# Designing an antibody Fv against the protease Prp

The target is the ribosomal processing cysteine protease Prp from Veillonellaceae: MITVETWSKPEAFISKFRITGHAEAEDEQLGYDLVCASVSSIALTAAFGIKNVLHKQGVYKSDSGYLLVDLGKESDSYTEVIIQTMLNGLTEVQKQFPERIIMKNHRR

The starting Fv, numbered sequentially along each chain, is: VH: EVQLVESGGGLVQPGGSLRLSCAASGFSVDDDDMTWVRQAPGKGLEWVSVIFVGGLTSYADSVKGRFTISRHNSKNTLFLQMNSLRAEDTAVYYCAREEDFEGMDVWGQGTTVTVSS VL: DIQMTQSPSSLSASVGDRVTITCRASQSIHNYLNWYQQKPGKAPKLLIFAASSLHTGAPSRFSGSGSGTDFTLTISSLQPEDFATYYCQQDYEDLTYTFGQGTKLEIK

All structures and binding effects here are computed, not measured.

## Round 1: VH F52L/D100E/F101H and VL Y92W

VH Phe52 grazes the target's Arg18, and VH Asp100 touches its Trp7 and hydrogen-bonds to His106. VH Phe101 rests against target Trp7, Lys16 and Arg18, and VL Tyr92 against Lys61. What happens when all four change?

The variant ranks worse, so the starting design remains the incumbent, the best so far. With no reliable pose, the loss cannot be traced to any one change.

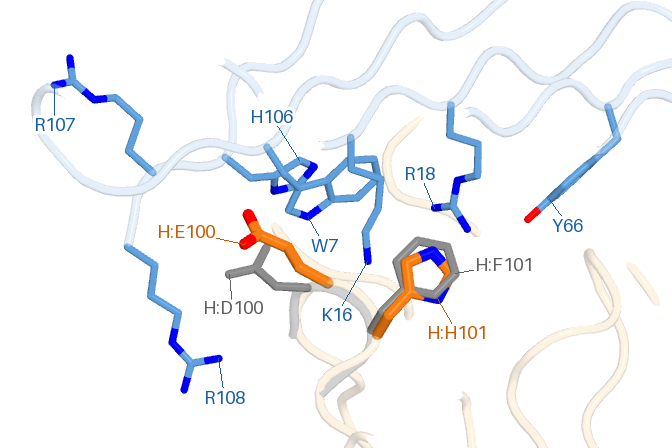
VH F101H/D100E on the earlier pose near target Trp7, Arg18 and His106, with old side chains gray, new ones orange and the target blue. Dashes in these pictures mark polar contacts in a single prediction; some don't hold up in repeat predictions, and the text doesn't count them.

## Round 2: VH E99Y and VL H30Y

VH Glu99 only brushes target Arg108, while VL His30 lies against target Val59. How do tyrosines fare here?

Predicted affinity increases, and both changes carry forward. VH Tyr99 packs against Arg108, and VL Tyr30 stays on Val59. VH Val53 and Gly54 also pick up target Thr3, through packing and a backbone hydrogen bond respectively. Broad rings plausibly cover arginine and valine better, though the credit cannot be divided.

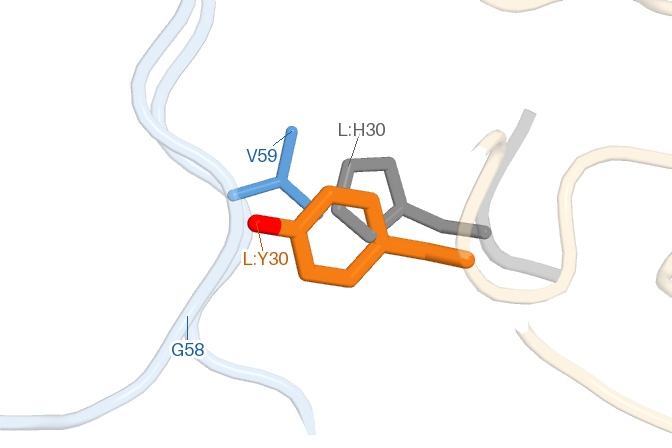
VL H30Y with target Gly58 and Val59.

## Round 3: VH G54H and VL Y92Q

VH Gly54 has its backbone bond to target Thr3, and VL Tyr92 now leans on target Val59. What do histidine and glutamine do in their place?

They are predicted to weaken binding sharply, and the pose becomes uncertain. Histidine may crowd a turn suited to glycine, or glutamine may lack the ring's packing surface.

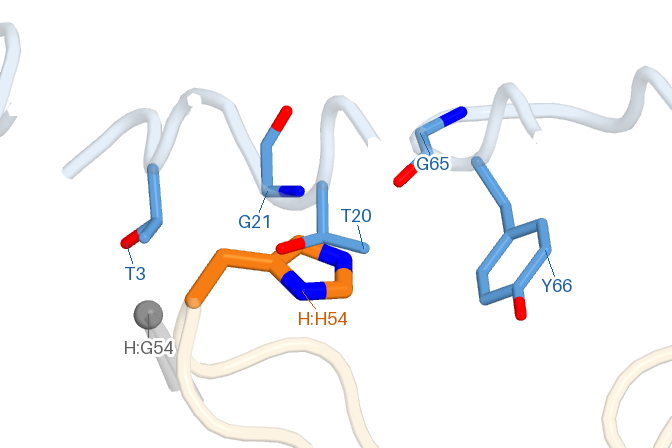
VH G54H on the earlier pose, near target Thr3, Thr20 and Gly21.

## Round 4: VH D33G/Y99F

VH Asp33 forms a salt bridge with target Arg18, and VH Tyr99 covers target Arg108. Does it matter if a carboxylate and a hydroxyl go?

This pair ranks far worse, with no dependable pose. Losing the salt bridge is the likelier cause, since phenylalanine keeps the ring, but neither change is tested alone.

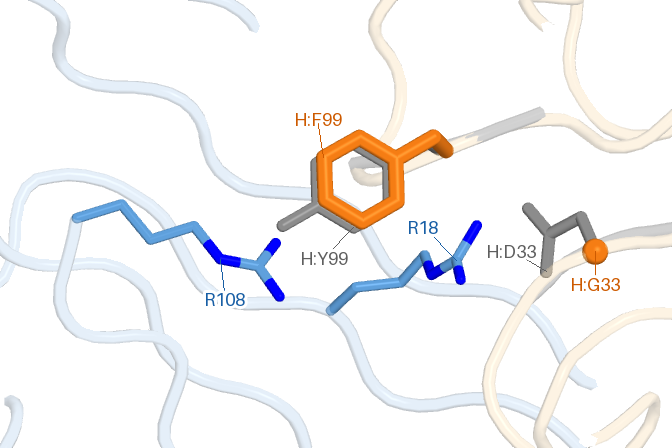
VH Y99F/D33G on the earlier pose, with target Arg18 and Arg108.

## Round 5: VH G54A/Y99E and VL Y30H/L95Y

The tyrosines on target Arg108 and Val59 revert to their starting residues. VH Gly54, bonded to target Thr3, gains a methyl, and VL Leu95, against target Tyr66, becomes aromatic. Where does that leave the design?

Predicted affinity decreases steeply, and the binder cannot be placed with confidence. Undoing round 2 probably contributes, and either other change could add crowding.

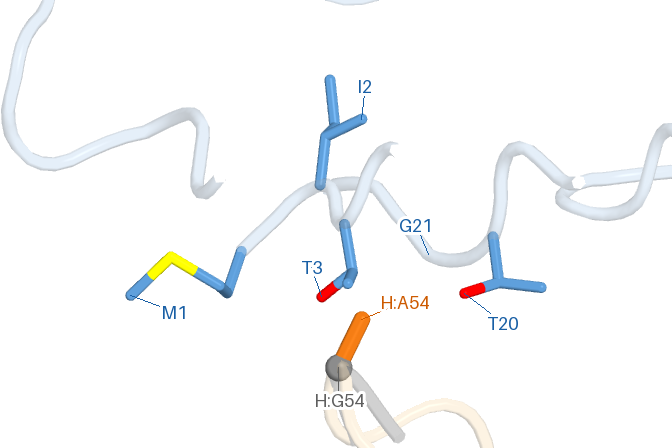
VH G54A on the earlier pose, near target Thr3, Thr20 and Gly21.

## Round 6: VL Y32W/L95I

VL Tyr32 sits on target Leu68 and hydrogen-bonds to Asp70, while VL Leu95 meets target Tyr66. How do their chemical relatives compare?

They rank much worse and yield no trustworthy pose. Tryptophan cannot put a hydroxyl where tyrosine does, and isoleucine branches closer to the backbone. Either difference might spoil the fit.

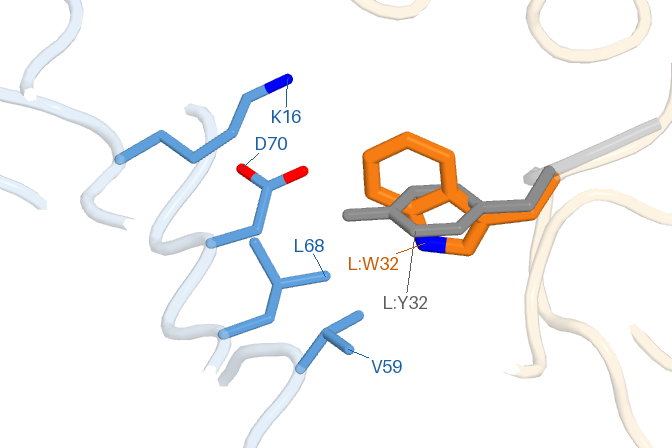
VL Y32W on the earlier pose, with target Val59, Leu68 and Asp70.

## Round 7: VL Y92F/D94E

VL Tyr92 touches target Val59. VL Asp94 makes a salt bridge with target Lys61 but also lies near the like-charged Asp63. What comes of removing a hydroxyl and lengthening the acid?

Predicted affinity is about unchanged, and the incumbent stays. VL Phe92 packs against Lys61. VL Glu94 gives up the salt bridge and touches Asp63 and Tyr66, while VH Gly54 loses its bond to Thr3. Gains and losses may cancel, and the unfavorable charge pairing persists.

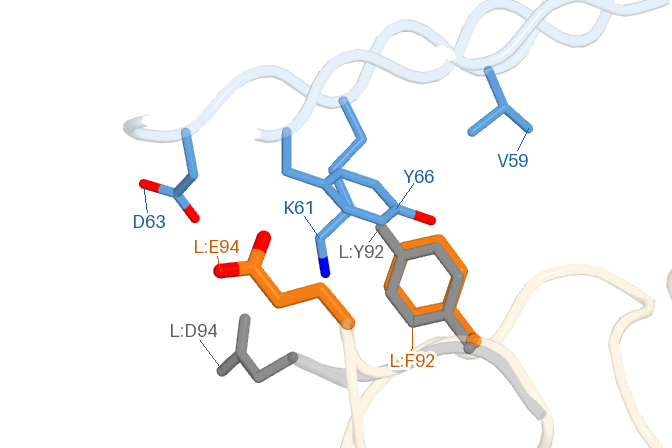
VL D94E/Y92F with target Lys61, Asp63 and Tyr66, the old binder overlaid on the new pose.

## Round 8: VL D94A

VL Asp94 is still attracted by target Lys61 and repelled by target Asp63. What if alanine removes both effects?

The change is predicted to strengthen binding and joins the incumbent. VL Ala94 packs against target Tyr66, and VL Leu95 now reaches Asp63, although VH Gly54 loses its bond to Thr3. The repulsion apparently cost more than the salt bridge earned, which would also explain why glutamate brought no gain.

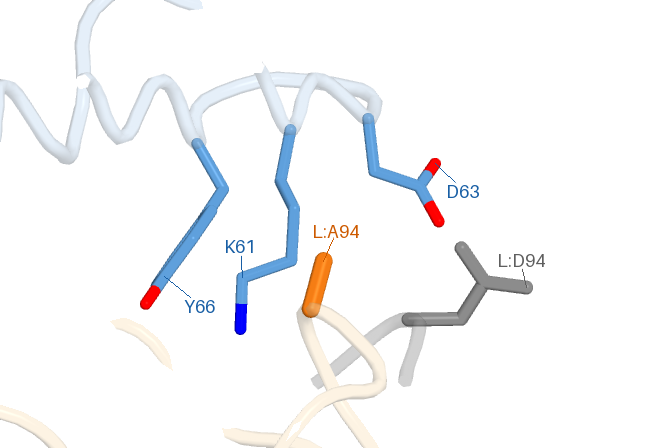
VL D94A with target Lys61, Asp63 and Tyr66.

## Round 9: VH F101Y and VL A94M

VH Phe101 nestles among target Trp7, Lys16, Arg18 and Leu68, and VL Ala94 touches target Tyr66. What follows when both grow?

Predicted affinity drops heavily, and no clear pose emerges. The added hydroxyl may be buried without a partner, or methionine may be too long for its site.

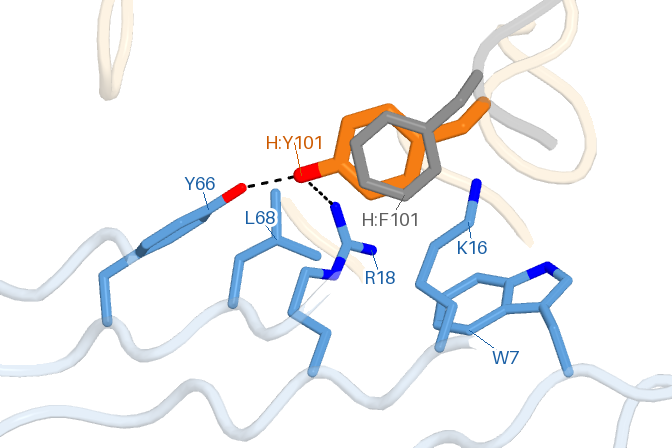
VH F101Y with target Trp7, Lys16, Arg18 and Leu68.

## Round 10: VH D30H/D33R and VL Y32S/Y92L

VH Asp30 has no steady partner, whereas VH Asp33 pairs with target Arg18. VL Tyr32 bonds to target Asp70, and VL Tyr92 lies across target Val59 and Lys61, with a backbone hydrogen bond to the latter. How does replacing both acids and both rings turn out?

The result ranks far below the incumbent, its pose unresolved. Arginine facing Arg18 should repel, and the smaller VL side chains probably leave gaps.

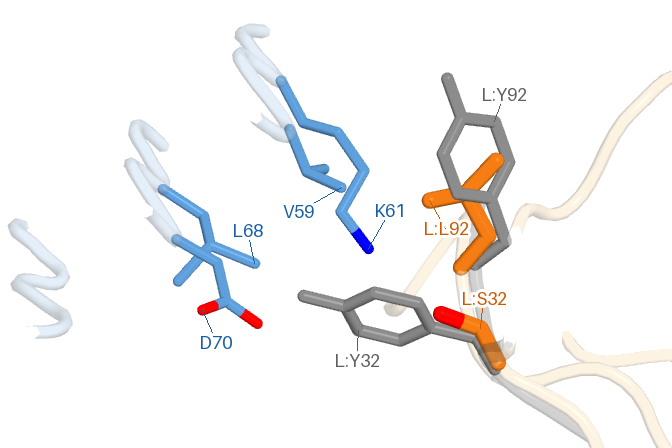
VL Y32S/Y92L on the earlier pose, with target Val59, Lys61 and Asp70.

## Round 11: VH D100R

VH Asp100 hydrogen-bonds to target Trp7 and His106, packs against that tryptophan and forms a salt bridge with Arg108. What does reversing its charge do?

This change alone is predicted to weaken binding greatly, leaving no credible pose. A long, positive side chain probably suits a site bordered by Arg108 poorly, in both bulk and charge.

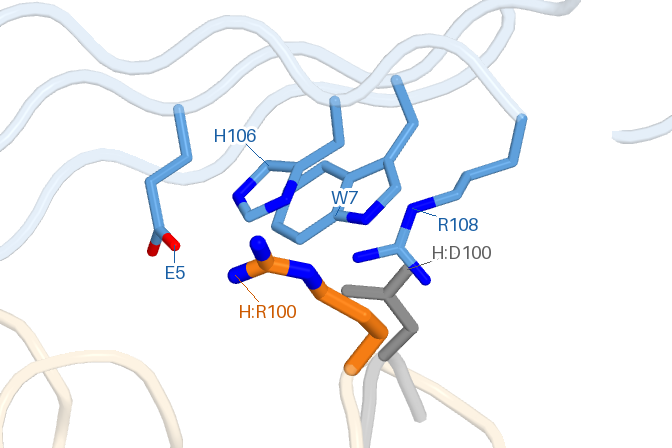
VH D100R on the earlier pose, with target Trp7, His106 and Arg108.

## Round 12: VH D33N and VL Y32V/Y92L/L95G

VH Asp33, the partner of target Arg18, becomes neutral. VL Tyr32 on target Asp70, VL Tyr92 on Val59 and Lys61, and VL Leu95 on Asp63 and Tyr66 all shrink. How does the leaner surface perform?

It ranks far worse, and its placement is doubtful. Asparagine cannot form the salt bridge, and VL sheds much of its packing surface, so the causes may be several.

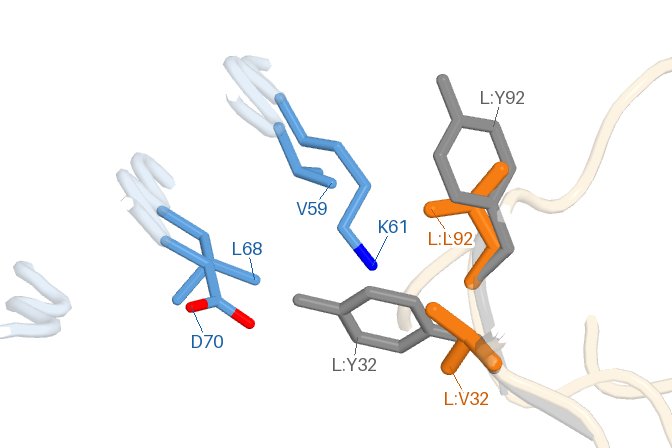
VL Y32V/Y92L on the earlier pose, with target Val59, Lys61 and Asp70.

## Round 13: VH D33M and VL Y32H/Y92F/A94L

Methionine replaces the VH acid paired with target Arg18. The VL tyrosines on target Asp70 and on Val59 and Lys61 become other rings, and VL Ala94 grows beside target Tyr66. What is the net effect?

A large decrease in affinity is predicted, without a convincing pose. VL Y92F was tolerated in round 7, so suspicion falls more on the other changes.

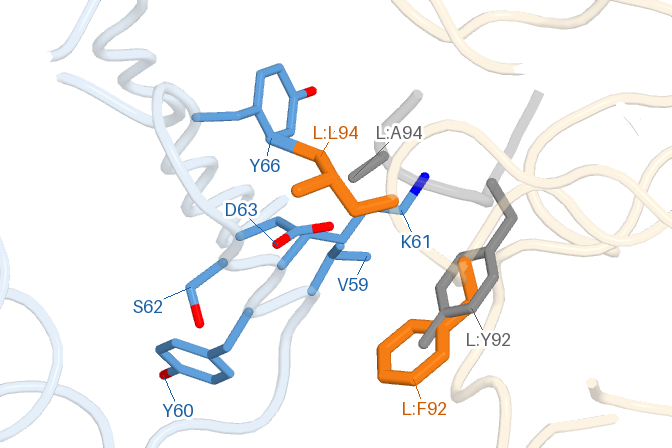
VL A94L/Y92F with target Val59, Lys61, Asp63 and Tyr66.

## Round 14: VH D30E/F52L/V53P/D100N

VH Asp30 lacks a lasting contact, and VH Phe52 now rests on target Tyr66. VH Val53 touches target Thr3 and Glu5, with a backbone bond to Thr20. VH Asp100 engages target Trp7, His106 and Arg108. What happens when all three VH loops change?

Predicted affinity increases greatly, and all four changes enter the incumbent. The VH Glu30 backbone bonds to target Lys104. VH Leu52 packs against Arg18 and Thr20, and VH Pro53 against Glu5 and Lys104. VH Asn100 stays on Trp7 and hydrogen-bonds to Lys16, while VH Asp32 takes over the salt bridge with Arg108.

There are apparent costs. VH Asp33 nears the like-charged target Glu5, and VH Arg97 nears Arg108. VH Phe101 leaves Trp7, VL Tyr92 leaves Val59, and VL Leu95 leaves Asp63.

The loops seem to settle into a better overall fit, perhaps stiffened by proline, but no single change can claim the gain. F52L also appeared in the losing variant of round 1.

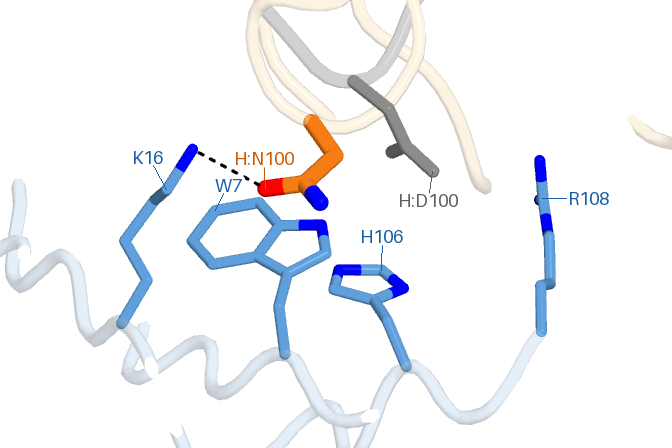
VH D100N with target Trp7, Lys16, His106 and Arg108.

## Round 15: VH L52Q

VH Leu52 lies against target Arg18 and Thr20. How does a polar side chain of similar size compare?

Glutamine ranks worse and is dropped. It only skims target Arg18, Thr20 and Tyr66, although VH Asp33 is no longer close to Glu5. Nonpolar packing seems to be worth more than that relief.

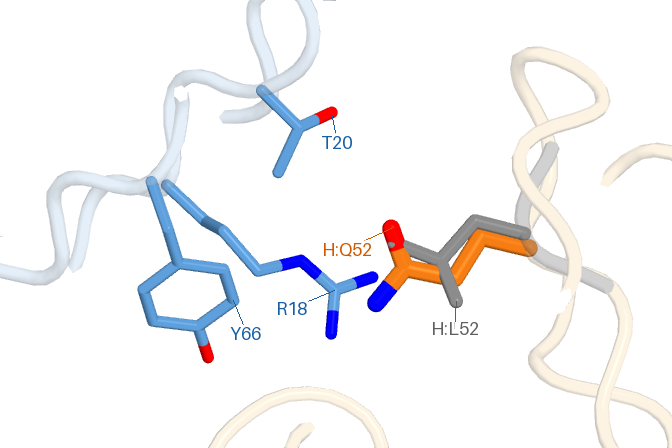
VH L52Q with target Arg18, Thr20 and Tyr66.

## Round 16: VH E30D

VH Glu30 bonds through its backbone to target Lys104. What does shortening the side chain do?

Predicted affinity hardly moves, so Glu30 stays. VH Asp30 keeps the backbone bond and adds a salt bridge with Lys104. That bridge may add little because neighboring VH Asp31 already pairs with this lysine in the incumbent.

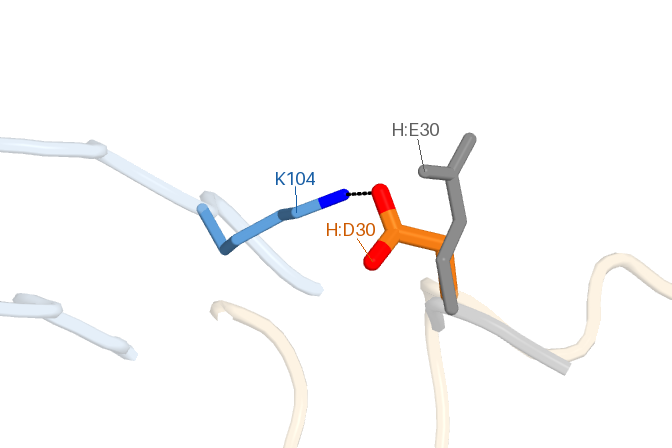
VH E30D with target Lys104.

## What Prp wants from a binder

The best design comes from round 14 and carries VH D30E/F52L/V53P/E99Y/D100N and VL H30Y/D94A. It ranks far better than the start and has a confidently predicted interface.

Its sequence is: VH: EVQLVESGGGLVQPGGSLRLSCAASGFSVEDDDMTWVRQAPGKGLEWVSVILPGGLTSYADSVKGRFTISRHNSKNTLFLQMNSLRAEDTAVYYCAREYNFEGMDVWGQGTTVTVSS VL: DIQMTQSPSSLSASVGDRVTITCRASQSIYNYLNWYQQKPGKAPKLLIFAASSLHTGAPSRFSGSGSGTDFTLTISSLQPEDFATYYCQQDYEALTYTFGQGTKLEIK

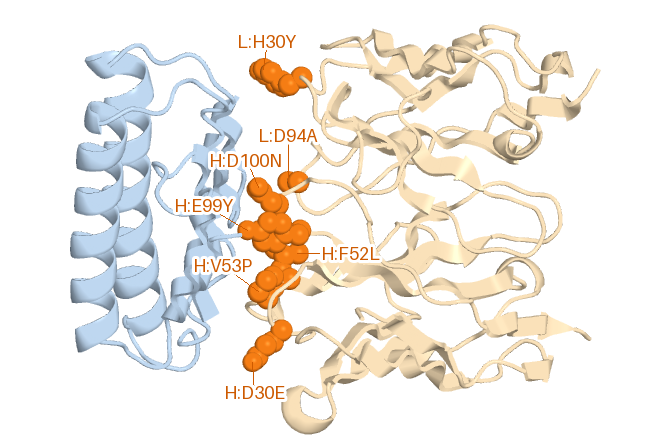
The final complex, with the target pale blue, the binder pale orange and the changed side chains as orange spheres.

The predictions favor acids at VH 31, 32 and 33, facing target Lys104, Arg108 and Arg18 respectively. Either acid serves at VH 30. They also favor tyrosines at VH 99, over target Trp7, His106 and Arg108, and at VL 30, over Val59. VL Tyr32 bonds to target Asp70, and VH Phe101 fills the space by Lys16, Arg18 and Leu68. Every variant replacing VH Asp33, VH Phe101 or VL Tyr32 ranks worse, though always alongside other changes.

Nonpolar packing is favored at VH 52, with leucine against target Arg18 and Thr20 and the neighboring Pro53 against Glu5 and Lys104. In VL, the best design has a ring at 92 on target Lys61, and a small Ala94 and Leu95 on Tyr66. VH 100 appears to suit a short polar residue beside target Trp7.

Single changes give the firmest warnings: the predictions disfavor arginine at VH 100, glutamine at VH 52 and aspartate at VL 94, close to target Asp63. On this surface, a modelled salt bridge is best judged together with the charges around it.